# Minibinder mutations against a Tenacibaculum ABM domain-containing protein

The binder covers part of a β-sheet on an ABM domain-containing protein from Tenacibaculum, along with a neighboring loop and helical surface. This patch mixes aliphatic and aromatic side chains with polar and charged ones.

The target sequence, possibly one domain of the protein: MKKVIIVHLEIKQESRESFMKETFSITSKSKEEIGCLEYNVLENCYSENKFMIYEVYENNKAFDDHKESEHYKKYISFVMPILAKEPVIEIY

The starting minibinder, 66 residues long: MELVDPNGLVDVFVILQDEDEVFAETFIVPYDSREEVVENVREIVKEQFPDATIIGLGFLPREEEQ

This is the structural model for those sequences.
Amino acid sequence: MKKVIIVHLEIKQESRESFMKETFSITSKSKEEIGCLEYNVLENCYSENKFMIYEVYENNKAFDDHKESEHYKKYISFVMPILAKEPVIEIY
Amino acid sequence: MELVDPNGLVDVFVILQDEDEVFAETFIVPYDSREEVVENVREIVKEQFPDATIIGLGFLPREEEQ
């Protein structure tokens, strides 16, 4: 029923400030989505450049709606160039 | 981007899995070092959620007030 998404991001050091700004922005916009139950950015306890985004959606359609949103598309275009390695996505 | 509050505390967000259930808990603990915070939280989780596995553990950063 609920869909839990955990996104692991490792970013380039010089991009940390812009990363946090844009990630808080998508966090705020995602929390406005009806079917988005949780959206939290976390800093890895051992590395300042590793982050997790913990997302919970009420169902598969809610997650699909998130991926179609303008704030999602804008964020993906922003974040991909500043990653130090490929993102890892876990879906539960 | 403040990790530690004025009282020396940090919010630790723990993602847990118990069989097929994935959920999260937040713990507020004193910040001495990253290593000590992690050990403190792991001990608390082991006591409170003995059947769960930690699958994610991180600090909840704070946005400046707008």

Nothing here is measured; all structures and effects on binding are a model's predictions. Each step mutates the incumbent, the best design so far. Mutations always belong to the binder, and target residues are identified as such.

1. Phe13Glu and Phe59His replace two aromatic residues on the binder's strands. Phe13 rests against target Asn40, Leu42 and Tyr54, while Phe59 contacts target Cys45 and forms a backbone hydrogen bond with target Glu43. The pair is predicted to be severely damaging and is dropped. His59 keeps its contacts, but Glu13 loses target Tyr54 while hydrogen-bonding to Asn40. A charge beside hydrophobic side chains may be costly, though histidine could share the blame.

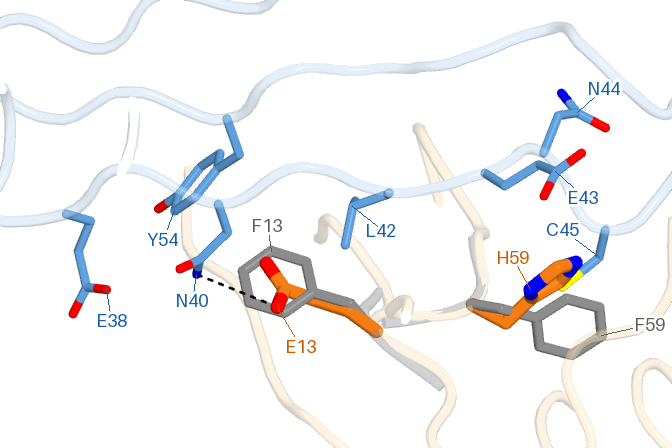
Phe13Glu and Phe59His near target Asn40, Leu42, Glu43, Cys45 and Tyr54, with old side chains gray, new ones orange and target residues blue. Here and below, any dashes link polar atoms that lie close in one sampled model; a bond that most other predictions lack is treated as absent in the text.

2. Phe59Tyr adds a hydroxyl to the ring beside target Cys45, and Arg62Gln alters a loop residue that grazes target Phe24. The variant ranks lower and is set aside. Both positions keep their contacts, which leaves the decline largely unexplained.

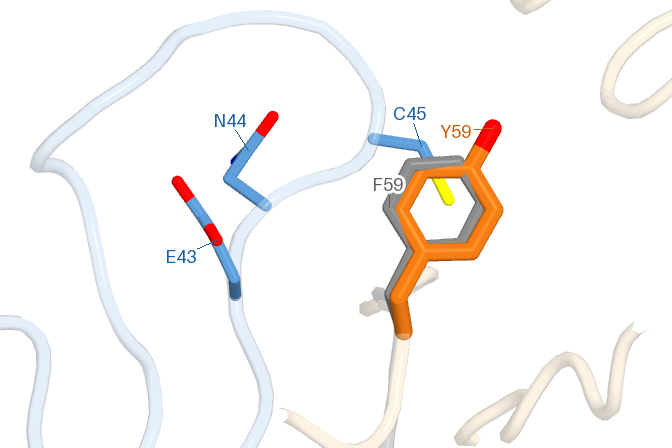
Phe59Tyr beside target Glu43, Asn44 and Cys45.

3. Arg34Asn comes with Leu60Ile. From the binder's helix, Arg34 forms a salt bridge with target Glu43 and hydrogen-bonds to the backbone of target Asn44 and Cys45; Leu60, on the third strand, meets target Leu42. The mutations are predicted to be tolerated, but are not kept. Asn34 retains only the bond to Cys45, and Ile60 skims target Val41, suggesting that the salt bridge is dispensable.

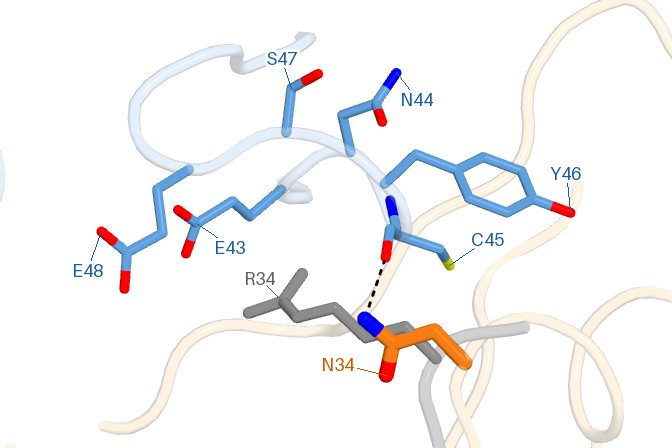
Arg34Asn facing target residues Glu43 through Glu48.

4. Arg34Trp replaces that same hydrogen-bonding arginine, while Glu63Asp shortens a loop residue lying against target Phe24. This is expected to hurt, so the starting design stays. Asp63 still reaches Phe24, and Trp34 touches target Cys45 without any of arginine's polar bonds. A bulky ring may be a poor partner for this stretch of target backbone.

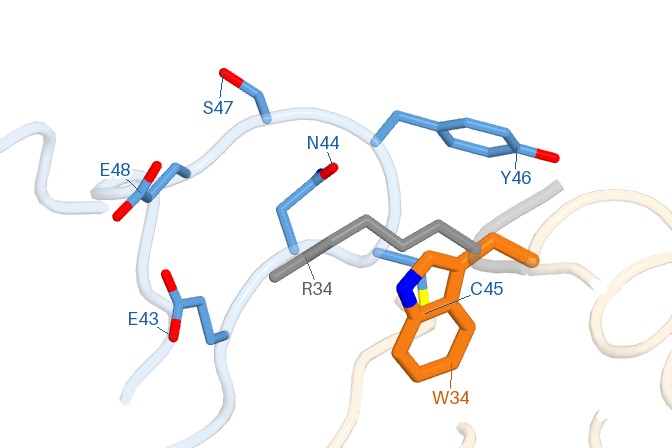
Arg34Trp facing target residues Glu43 through Glu48.

5. Arg42Glu reverses a helix charge with no lasting target contact, and Pro61Leu changes a loop residue touching target Met20, Phe24 and Val41. The design ranks higher and becomes the incumbent. Leu61 keeps those partners, adds target Leu42, Glu43 and Phe51, and makes a backbone hydrogen bond with Val41; binder Glu42 only brushes target Tyr46. Leucine offers hydrophobic reach and the backbone NH that proline lacks, making it the likelier contributor, although it is not tested alone.

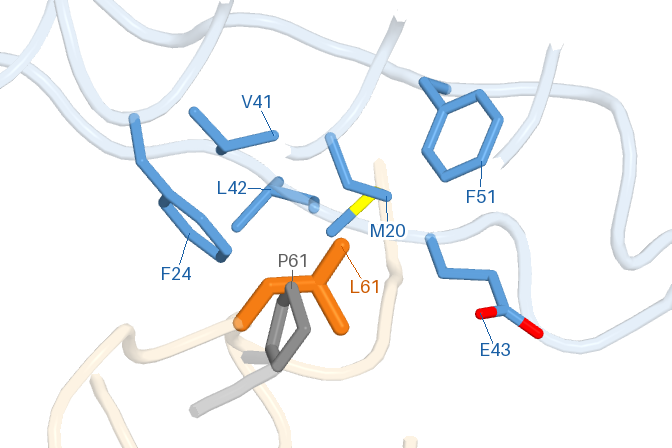
Pro61Leu among target Met20, Phe24, Val41, Leu42, Glu43 and Phe51.

6. Ile15Pro and Leu57Lys alter strand residues that contact target Ile6 and Tyr54, and target Cys45, respectively. The result is computed to be unfavorable and is discarded. Those contacts persist, and Lys57 adds target Tyr46. The cost may come from proline disturbing the first strand, or from lysine bringing charge to a fairly nonpolar spot.

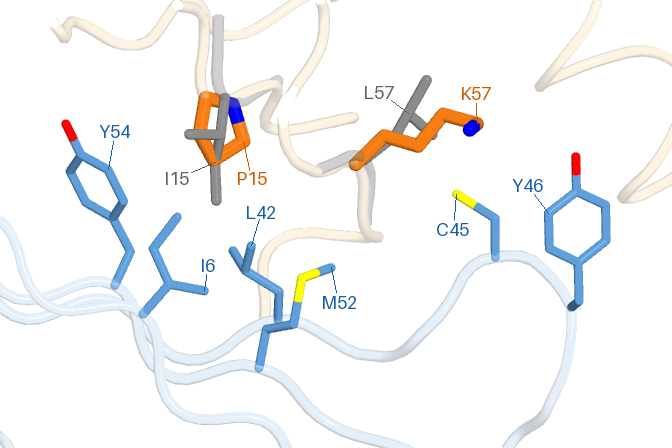
Ile15Pro and Leu57Lys with target Ile6, Cys45, Tyr46 and Tyr54.

7. Glu39Arg changes a helix residue without a regular target partner, and Leu57Ile reshapes the side chain on target Cys45. The rank is essentially unchanged, and the incumbent stays. Ile57 only grazes target Asn44, Cys45 and Met52, so leucine's exact fit appears unnecessary.

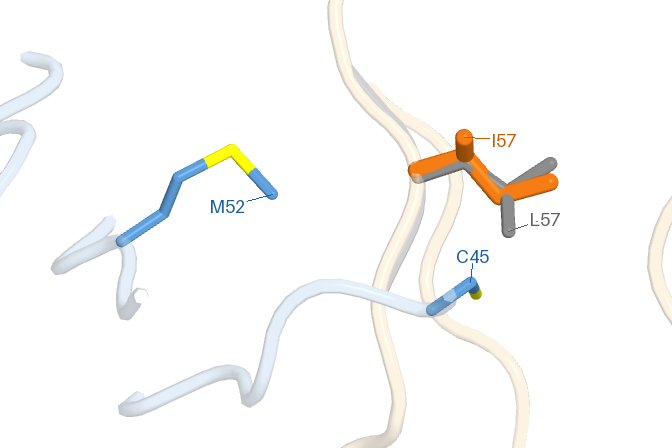
Leu57Ile near target Cys45 and Met52.

8. Phe23Leu trims a second-strand residue in faint contact with target Tyr54, and Phe59Tyr again modifies the ring on target Cys45. The pair is predicted to be damaging and is not kept. Tyr59 preserves its contacts, binder Arg34 gains a salt bridge to target Glu48, and binder Leu57 gains a backbone bond to Cys45. These gains cannot explain a loss, but both tyrosine variants decline, which casts suspicion on the hydroxyl.

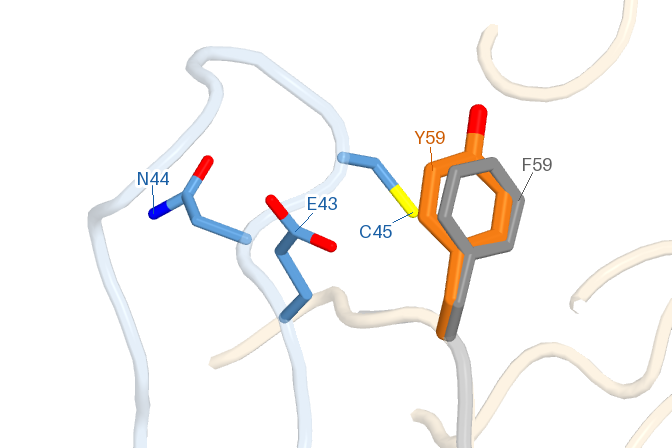
Phe59Tyr with target Glu43, Asn44 and Cys45.

9. Phe13Met replaces the ring against target Asn40, Leu42 and Tyr54, and Arg62Asn shortens the residue skimming target Phe24. The computed effect is neutral, leaving the incumbent in place. Met13 reaches the same partners, suggesting that a flexible hydrophobic chain can stand in for the ring.

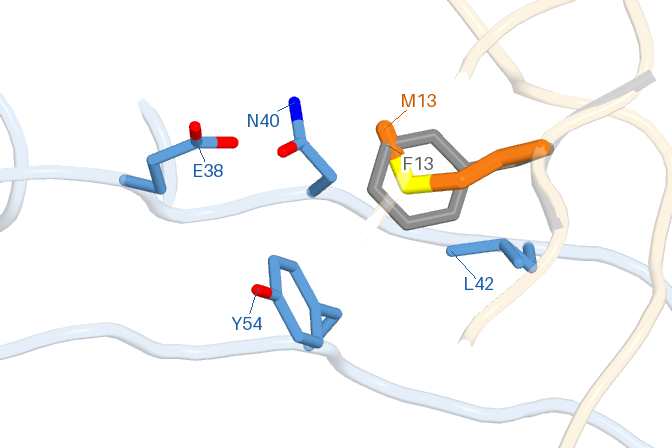
Phe13Met near target Glu38, Asn40, Leu42 and Tyr54.

10. Leu3His changes a loop residue that now only brushes target Glu43, and Leu57Met changes the side chain on target Cys45. Together they are expected to help, and both enter the incumbent. His3 hydrogen-bonds to Glu43, and Met57 forms a backbone bond with Cys45. Binder Glu2 gains a salt bridge with target Arg16 but approaches the like-charged Glu43, which loses its bridge to binder Arg34. The added bonds may outweigh these costs, though neither mutation can be credited alone.

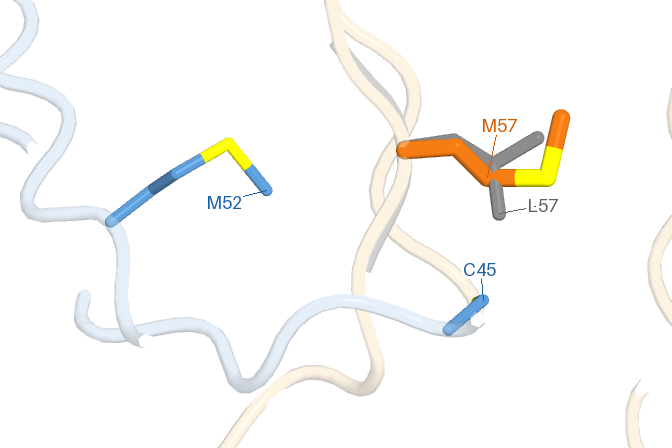
Leu57Met near target Cys45 and Met52.

11. Val38Thr adds polarity to a helix residue against target Tyr46, while Met57Ile introduces branching beside target Cys45. The design ranks about level with the incumbent, which stays. Both new residues contact Cys45 and Tyr46, and Ile57 retains the backbone bond, which may matter more than side-chain shape.

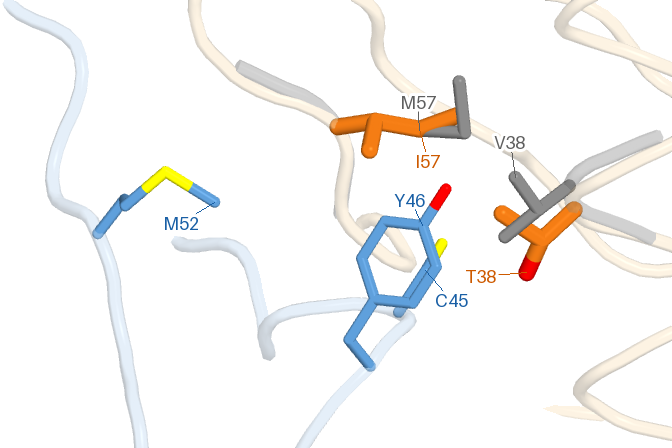
Val38Thr and Met57Ile with target Cys45, Tyr46 and Met52.

12. Phe13Val shrinks the residue covering target Asn40, Leu42 and Tyr54, and Met57Ile recurs beside target Cys45. The pair is predicted to be tolerated but is not adopted. Val13 keeps only Leu42, while Ile57 holds its backbone bond. Neighbors may compensate: binder Ile15 reaches Leu42, and the backbone of binder Ala24 hydrogen-bonds to Tyr54.

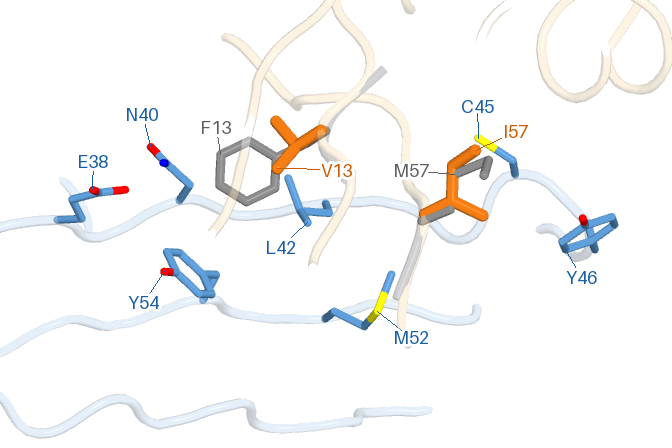
Phe13Val and Met57Ile with target Asn40, Leu42, Cys45, Tyr46 and Tyr54.

13. His3Ala removes the side chain bonded to target Glu43, and Val38Thr revisits the contact with target Tyr46. This is expected neither to help nor to hurt, so the incumbent remains. Thr38 keeps its partner, Ala3 has none, and binder Arg34 recovers its salt bridge with Glu43. The histidine's bond therefore seems replaceable.

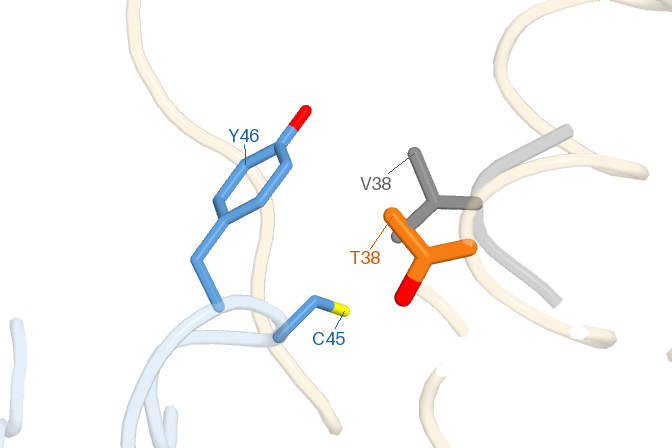
Val38Thr beside target Cys45 and Tyr46.

14. Phe13Val again removes the ring on target Asn40, Leu42 and Tyr54, now with Phe23Trp, at a position that grazes Tyr54. The rank hardly moves, and neither is kept. Val13 holds only Leu42, and Trp23 stays peripheral. Position 13 apparently accepts hydrophobic residues of quite different sizes.

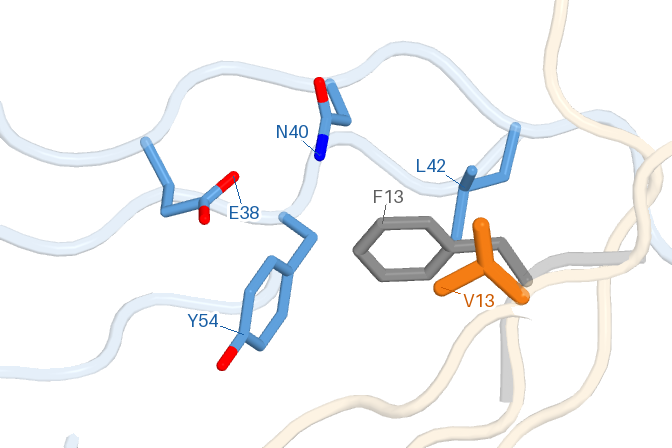
Phe13Val near target Glu38, Asn40, Leu42 and Tyr54.

15. Ile55Tyr enlarges a third-strand residue on target Tyr92, and Leu61Met replaces the leucine nestled among target Met20, Phe24, Phe51 and their neighbors. The combination is computed to be unfavorable and is dropped. Met61 keeps every partner, while Tyr55 adds target Ile6 and hydrogen bonds to target His8 and Glu90. The contacts do not explain the result; burying polar groups or restraining methionine may carry a cost.

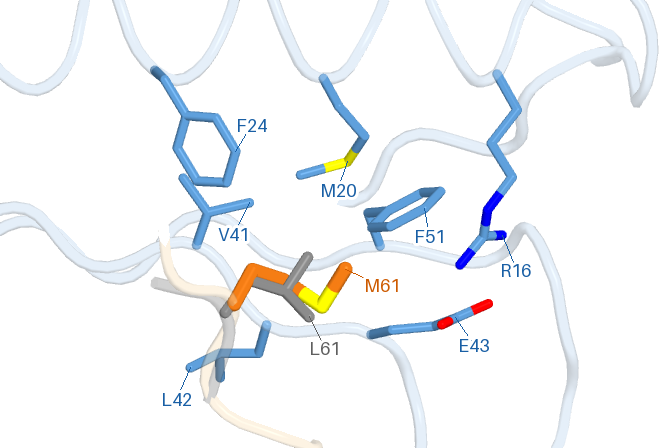
Leu61Met among target Met20, Phe24, Val41, Leu42, Glu43 and Phe51.

16. Arg34Gln alters the residue bonded to the backbone of target Asn44 and Cys45, and Phe59Lys replaces the ring on Cys45. The variant ranks far lower and is discarded. Gln34 bonds to the backbone of target Cys45 and Tyr46. Lys59 keeps its backbone bond but leaves Cys45, and binder Glu2 and His3 lose their polar bonds to the target. Since asparagine is tolerated at position 34, losing the ring is the likelier cause.

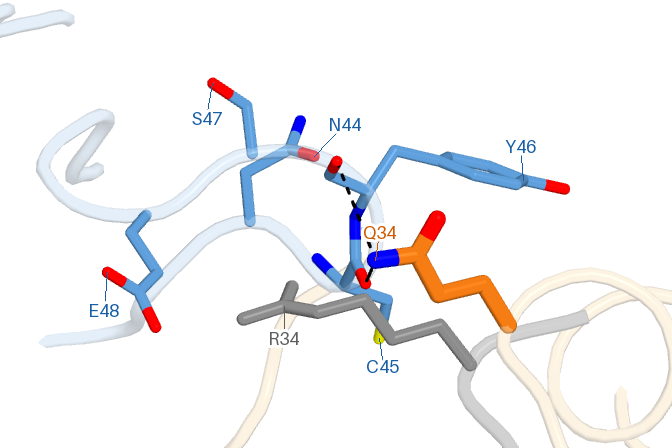
Arg34Gln facing target residues Asn44 through Glu48.

17. Leu60Met changes a residue now resting on target Asn40, and Arg62Met removes a charge at the fringe of target Phe24. These mutations are expected to hurt and are not retained. Met60 makes only glancing contact with target Asn40, Val41 and Leu42, and Met62 stays marginal. Looser contact is an incomplete explanation, because the tolerated Ile60 also sits loosely.

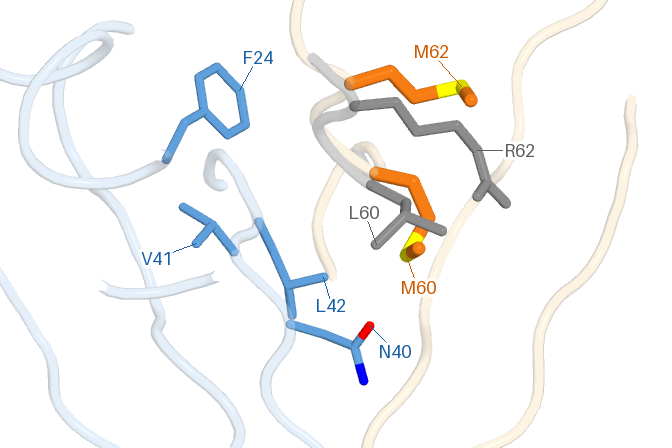
Leu60Met and Arg62Met with target Phe24, Asn40, Val41 and Leu42.

18. Val12Ala shrinks a first-strand residue that skims target Cys45, and Leu60Phe enlarges the one on target Asn40. The pair is computed to be strongly unfavorable, and the incumbent stands. Ala12 has no lasting target contact, while Phe60 touches target Asn40 and Leu42. The ring may crowd the interface, or alanine may weaken the binder's own fold.

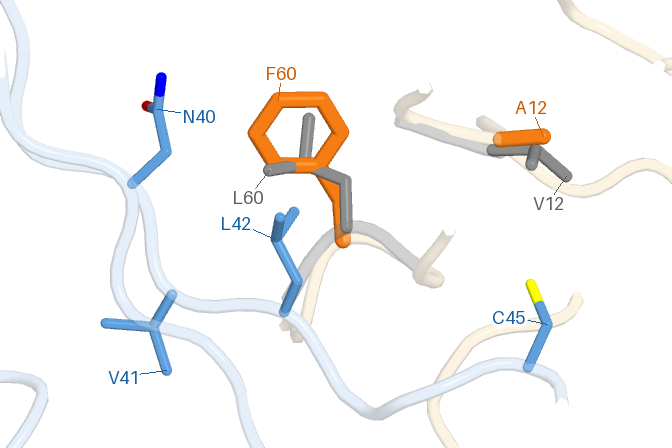
Val12Ala and Leu60Phe with target Asn40, Val41, Leu42 and Cys45.

The best design carries Leu3His, Arg42Glu, Leu57Met and Pro61Leu. It ranks far higher than the start, and its interface is predicted with confidence.

Its sequence: MEHVDPNGLVDVFVILQDEDEVFAETFIVPYDSREEVVENVEEIVKEQFPDATIIGMGFLLREEEQ

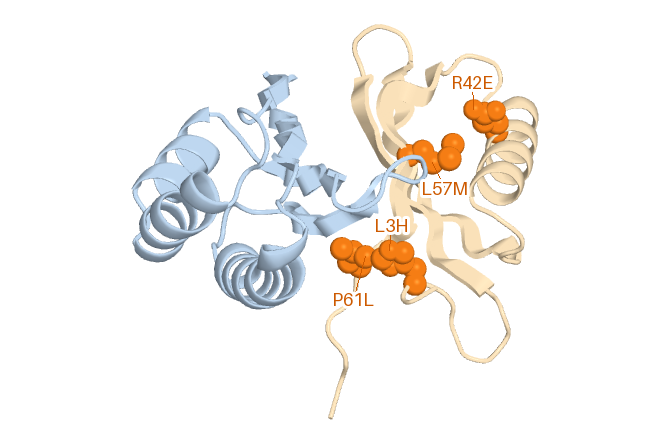
The final complex, with the target pale blue, the binder pale orange and side chains that differ from the start as orange spheres.

The predictions favor a binder whose third strand and following loop pair with the target backbone, joining binder positions 57, 59 and 61 to target Cys45, Glu43 and Val41. The preferred side chains there are hydrophobic: methionine or isoleucine at 57, phenylalanine at 59, and leucine at 61, reaching target Met20, Phe24 and Phe51. Leucine suits binder position 60, with isoleucine tolerated in the starting design.

Across the target sheet, the favored designs keep a hydrophobic residue at binder position 13 and isoleucines at 15 and 55. Binder position 34 appears to suit arginine or asparagine, which can hydrogen-bond to the target backbone, while positions 3 and 38 allow some variation.

Because the mutations come in pairs, the cautions are inferences. The predictions disfavor designs with charge at binder positions 13, 57 or 59, polar rings at 59, proline at 15, methionine at 60, or bulky aromatics at 34, 55 or 60, even when those changes add contacts.